Mutating a nanobody against cytochrome c6

The target is cytochrome c6 from Cladophora glomerata: VDAELLADGKKVFAGNCAACHLGGNNSVLADKTLKKDAIEKYLEGGLTLEAIKYQVNNGKGAMPAWADRLDEDDIEAVSNYVYDQAVNSKW

The starting nanobody, numbered sequentially and not by an antibody scheme, is: EVQLVESGGGLVQPGGSLTLSCAASGFIFGILLTAWYRQAPGKKRELVAGITRDGKTIYADSVKGRFTISRDNAKNSVYLQMNSLRAEDTAVYYCAALKYLEDPGRGRFYWGQGTLVTVSS

Structure prediction before any mutation:
């Protein structure tokens, strides 16, 4: 995985996602975290990069859609960051 | 729909204190979380602190122990008490709120215009 892409994704996460998802948690719906088991259980499409990108773009429930606020490169970067953190249990 | 107005920014010496306020107005029902972000010159925006509707608080590691977020529901306001300020805390501080909109059944972030905090000798 490209270290520069992950570093970019971490910055996008800190500036946009972290109020709800700091540390891979979920401040709004406590069970629906960004951790591996929760993503496999709750994310439509399971733990894949494409499923994460889809939900970041479109939102779901209380999670807003980000397609209009972040460009494609930022969405790619943050989705890769979340995927890497979840798959490797880094949070 | 929701308007957020930050206040309380200014110039302060290192070691000093400031209190930032975020007043919410408009259709404020459904706010699930209010947060403070900051953006230093030449840097990307980052989370500072957040408070959920049920009162849970969230802090970035860089501010834990120095900053306290609180809420006054009667005034529809959220406060950030900033103590032991350092030069690296210099930034524009933005209030943000996550509101759930029943139509279309999605959350939405609302952002204020920001208040400048300068920590300098």
């Amino acid at each position: 995985v490209d270290a520069e892409l992950l570093a970019d994704g971490k910055k996008v996460f800190a500036g946009n996602c972290a109020a709800c998802h700091l540390g891979g948690n979920n401040s709004v719906l406590a069970d629906k975290t960004l951790k591996k088991d929760a993503i496999e259980k709750y994310l439509e499409g399971g733990l894949t990069l494409e499923a994460i990108k889809y939900q970041v773009n479109n939102g779901k429930g209380a999670m807003p859609a980000w397609a209009d606020r972040l460009d494609e490169d930022d969405i790619e970067a943050v989705s890769n960051y979340v995927y890497d953190q979840a798959v490797n249990s880094k949070w | 729909e929701v308007q957020l107005v930050e206040s309380g920014g200014g110039l302060v010496q290192p070691g000093g204190s400031l209190t930032l306020s975020c007043a919410a107005s408009g259709f404020i029902f459904g706010i699930l979380l209010t947060a403070w972000y900051r953006q230093a010159p030449g840097k990307k925006r980052e989370l500072v602190a957040g408070i959920t509707r049920d009162g849970k608080t969230i802090y970035a590691d860089s501010v834990k122990g120095r900053f306290t977020i609180s809420r006054d529901n009667a005034k529809n306001s959220v406060y950030l008490q900033m103590n032991s300020l350092r030069a690296e805390d210099t930034a524009v501080y933005y209030c943000a709120a996550l509101k759930y909109l029943e139509d279309p059944g999605r959350g939405r972030f609302y952002w204020g215009q920001g208040t400048l905090v300068t920590v300098s000798s």

All structures here are predicted, and every binding outcome is computed from their interfaces, not measured.

What does L33T do in CDR1, where the binder's leucine rests against target A19? Predicted binding is greatly reduced, and the starting design remains the parent sequence. The mutant cannot be placed reliably on the target. Threonine is shorter and carries a hydroxyl, which may be poorly suited to the nonpolar surface of an alanine.

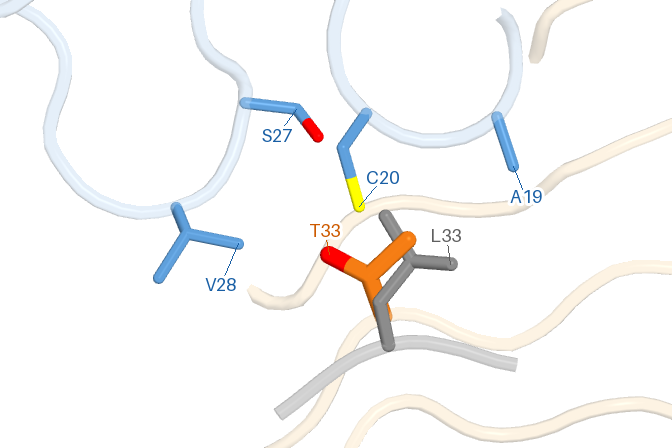
L33T is shown with target A19, C20, S27 and V28, with the old side chain in gray, the new one in orange and the target in blue. Dashes in these pictures mark polar contacts in a single prediction; the text follows the consensus of the predictions, so the two can differ.

How does I58L/F109W fare, given that binder I58 touches target L22, while binder F109 lies against target P64 and W66 and hydrogen bonds through its backbone to R69? The pair is strongly disfavored by the calculation and is dropped. No dependable binding position emerges. Tryptophan may be too bulky, or leucine's different branching may fit badly, but this round cannot separate the two.

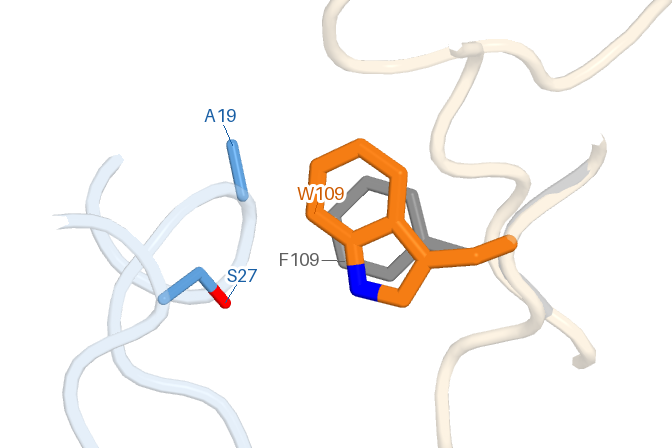
F109W appears with target A19 and S27, with the old binder laid onto the new pose.

What happens with G105P, at a CDR3 glycine that only grazes target G61? Predicted binding is essentially unchanged, so the parent sequence stays. The proline makes no lasting contact, and neighboring R106 lets go of target N58, G59 and K60. Framework gains may compensate: binder Y37 meets target N16, binder K44 forms a salt bridge with target D74, and binder R45 adds a backbone hydrogen bond with target G15.

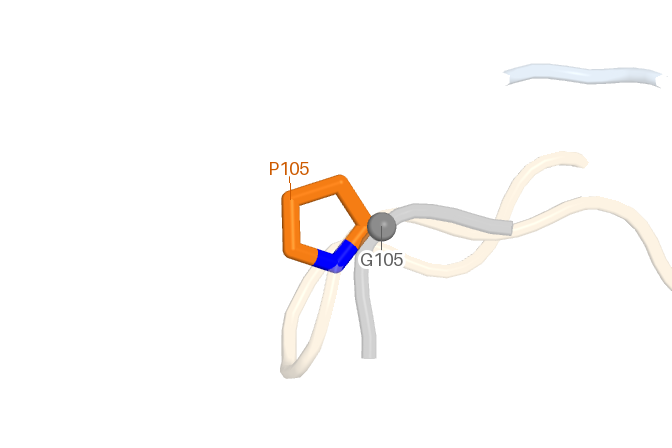
G105P is shown with no target residue near enough to draw.

What comes of L98I/R106E/G107I in CDR3? Binder L98 touches target P64, binder R106 hydrogen bonds to the backbone of target N58 and lies along G59, K60 and P64, and binder G107 shares a backbone hydrogen bond with target G61. Computed binding goes down sharply, and the mutations are discarded. The resulting pose is uncertain. A branched side chain in place of glycine could distort the backbone pairing, and glutamate reverses a charge, but no single mutation can be blamed.

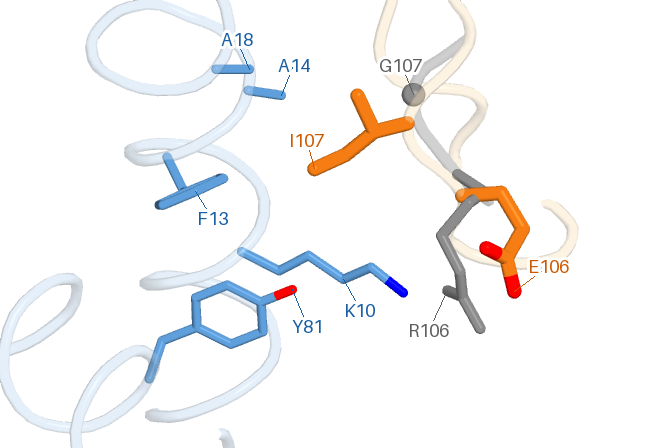
G107I and R106E appear with target K10, F13, A14, A18 and Y81, with the old binder laid onto the new pose.

What about L33V/I58Q, which alters the binder's contacts with target A19 and L22, respectively? Predicted binding is improved, and this becomes the parent sequence. V33 sits lightly against target A19, C20, S27 and V28, while Q58 keeps the L22 contact. Binder Y37 gains contact with target N16, and binder F109 trades target P64 for A19. A smaller nonpolar residue at 33 may let the surfaces settle together, although either mutation could be responsible.

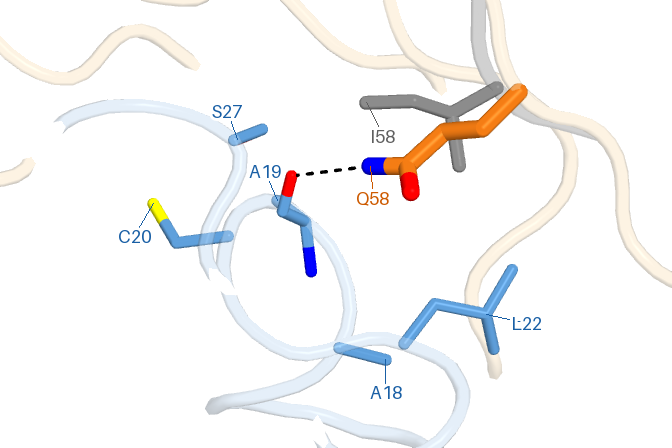
I58Q is shown with target A18, A19, C20, L22 and S27.

How does V33M affect the spot where valine brushes target A19, C20, S27 and V28? It is predicted to weaken binding greatly, so valine stays. Methionine presses more fully on A19 and C20, and binder K44 pairs with target D74. However, binder F109 shifts from target A19 back to P64 and loses its hydrogen bond to R69. The longer side chain may make its own contacts at the expense of the fit nearby.

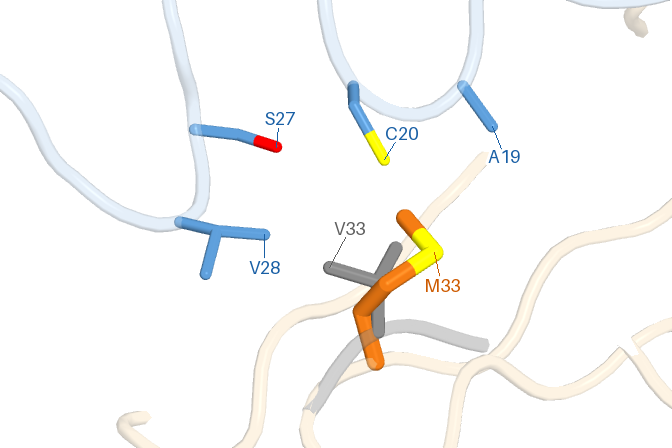
V33M is shown with target A19, C20, S27 and V28.

What follows from D103R/G105P, where the binder's aspartate has no regular partner on the target and its glycine just reaches target G61? Computed binding stays about level, and neither mutation is adopted. Neither new residue holds a target contact, which may explain the indifference. Binder R106 again releases target N58, G59 and K60, while binder R45 settles against target G15.

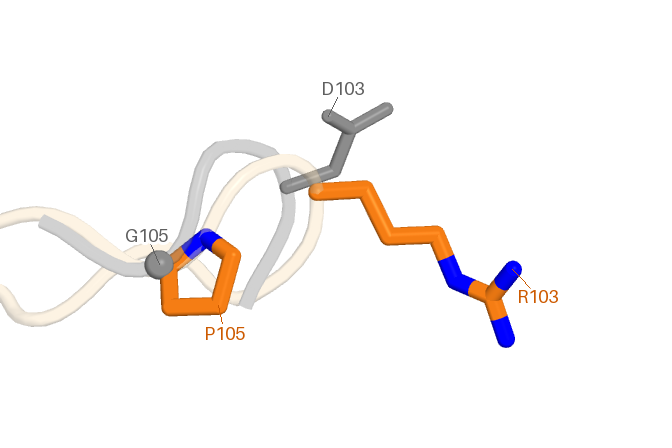
D103R and G105P are shown with no target residue in drawing range.

And F29S/G105P, which combines the same change beside target G61 with replacing a CDR1 phenylalanine that has no consistent target contact? Predicted binding is much reduced, leaving the parent sequence in place. Neither new residue engages the target, and binder R106 loses the same contacts it gave up harmlessly before, so the contacts do not explain the drop. The earlier proline rounds point toward F29S, perhaps because the ring supports the shape of CDR1.

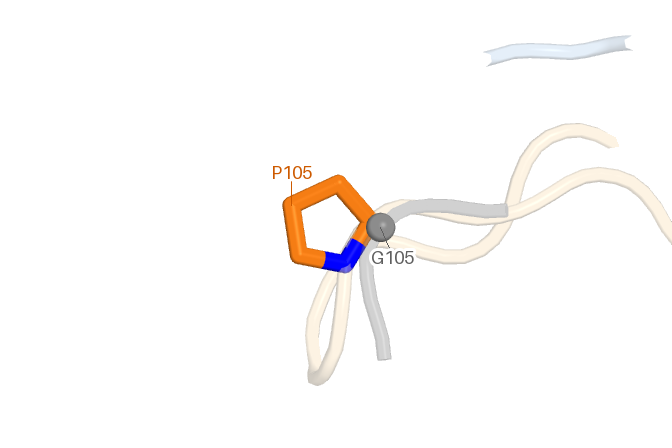
G105P is shown without target residues, none being close enough.

What is the effect of R106S, given that this binder arginine bonds to the backbone of target N58 and stretches along G59, K60 and P64? The mutation is disfavored by the calculation and is not kept. Serine only skims target G61, M63 and A65. Binder T52 also leaves target S27, though binder R45 gains contact with target G15. Serine is probably too short to cover this loop as arginine does.

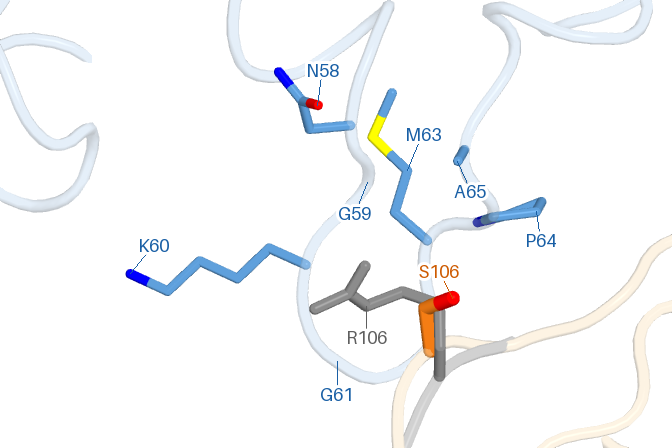
R106S is shown with target N58, G59, K60, G61, M63, P64 and A65.

Where does Q58L lead, at the CDR2 glutamine that leans on target L22? Computed binding goes down, and glutamine is retained. Leucine makes only glancing contact with target A19, L22 and S27. Binder L32 and R45 pick up target V28 and G15, respectively, but binder Y37 stops packing against target N16, and binder F109 leaves target A19 and W66. A forked, wholly nonpolar side chain may fit here less well than a flexible one with a polar tip.

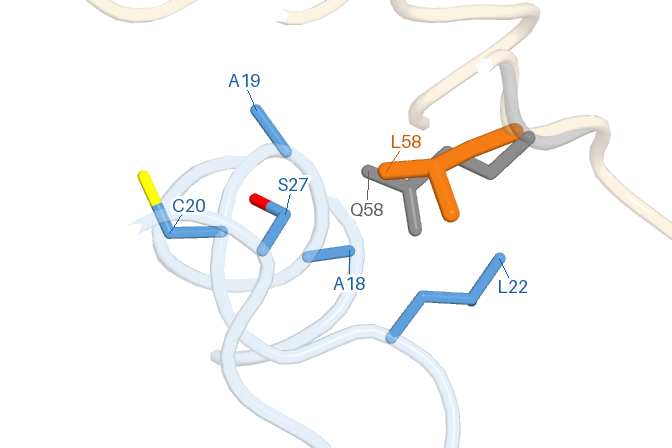
Q58L is shown with target A18, A19, C20, L22 and S27.

What does P104I/G105P do, with binder P104 holding no target contact and binder G105 lightly meeting target G61? Predicted binding is about the same, and the parent sequence stands. I104 finds no partner, P105 still grazes G61, and the other contacts persist. This part of CDR3 seems to contribute little directly.

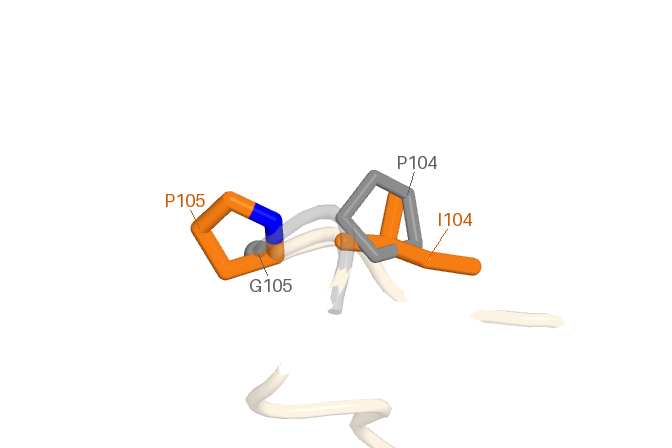
P104I and G105P are shown with no target residue close enough to include.

How does R106Q compare with the binder arginine that spans target N58, G59, K60 and P64? It is predicted to weaken binding by a large margin, so arginine remains. Glutamine preserves the hydrogen bond to N58 but none of the packing. Binder F109 loses target A19 and W66, while binder L32 and R45 gain target V28 and G15. The N58 bond thus appears insufficient. Both serine and glutamine give up the positive charge and the P64 contact, either of which may matter more.

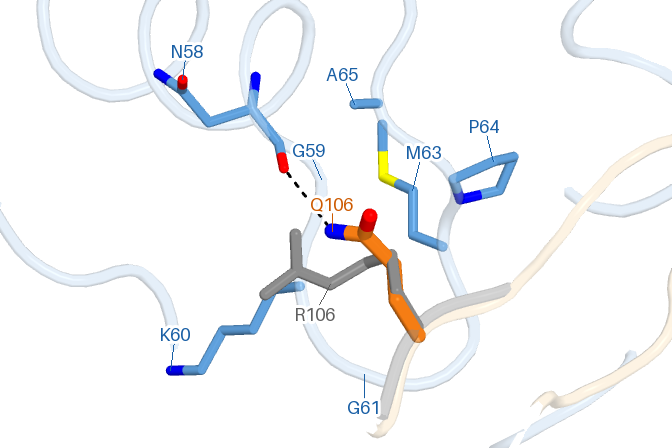
R106Q is shown with target N58, G59, K60, G61, M63, P64 and A65.

What results from R53S/G105P/R108E, where binder R53 has no stable target contact, binder G105 brushes target G61, and binder R108 sits near the likewise positive target R69? The combination is favored by the calculation and becomes the parent sequence. E108 forms a salt bridge with R69. S53 and P105 hold no target contacts, and binder R106 releases target N58, G59 and K60. Turning repulsion into attraction is the likeliest explanation, though R108E is not tested alone.

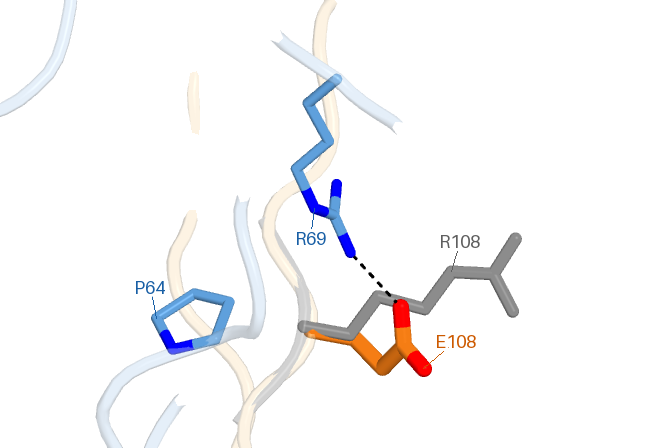
R108E is shown with target P64 and R69.

What does F109W do by itself, where the binder's phenylalanine contacts target A19 and W66 and its backbone bonds to target R69? Computed binding goes down steeply, and phenylalanine is kept. As in the earlier round with this tryptophan, the binder finds no trustworthy pose. The larger ring system probably lacks room between the target's helix and loop.

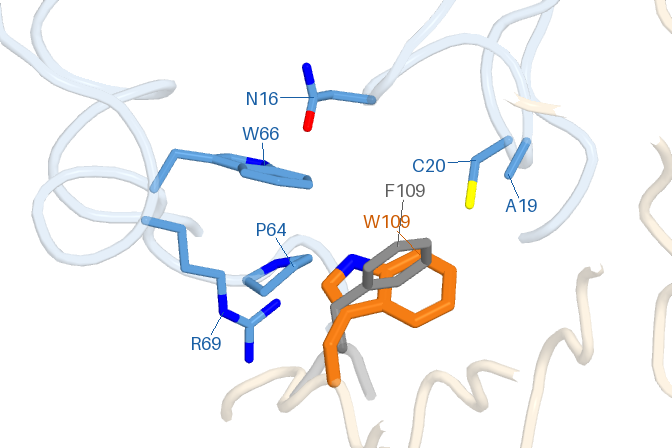
F109W is shown with target N16, A19, C20, P64, W66 and R69.

And D103R alone, at a binder aspartate with no persistent target contact? Predicted binding is slightly improved, and the mutation is carried forward. Arginine has no steady partner either, so the contacts offer no explanation. Since it made no clear difference alongside G105P earlier, the small gain deserves caution.

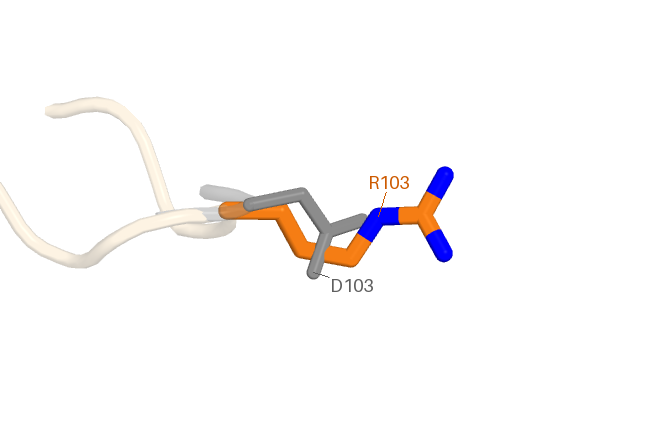
D103R is shown with no target residue near enough to draw.

Which design comes out best overall? It carries L33V/R53S/I58Q/D103R/G105P/R108E, its interface is modelled with confidence, and its predicted binding is greatly improved over the start. Its sequence is: EVQLVESGGGLVQPGGSLTLSCAASGFIFGILVTAWYRQAPGKKRELVAGITSDGKTQYADSVKGRFTISRDNAKNSVYLQMNSLRAEDTAVYYCAALKYLERPPRGEFYWGQGTLVTVSS

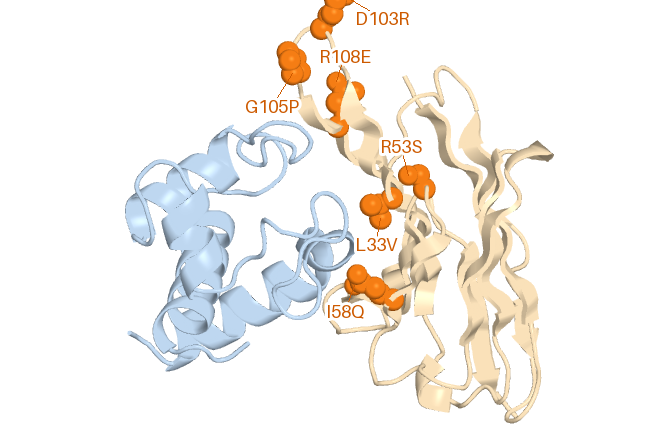
The whole final complex shows the target in pale blue and the binder in pale orange, with side chains that differ from the start as orange spheres.

What does this target want from a binder? The predictions favor a framework that grips the target helix from A14 to A19, through aromatic Y37, hydrogen-bonding R45 and nonpolar L47. The binder's L98, Y100 and G107 hold the target loop from G61 to P64, and its T52 meets target S27. None of these positions is varied alone, so their importance is inferred from contacts.

Around that core, the calculation favors a small nonpolar valine at binder position 33 against target A19, glutamine over leucine at 58 against target L22, and phenylalanine at 109 against target W66. It also prefers arginine at 106, although that residue is not among the final design's steady contacts, and probably an acidic residue at 108 near target R69. Binder positions 103 to 105 tolerate the changes tried. The predictions argue against threonine or methionine at 33, tryptophan at 109, shorter neutral residues at 106, changing 98, 106 and 107 together, and probably removing the ring at 29.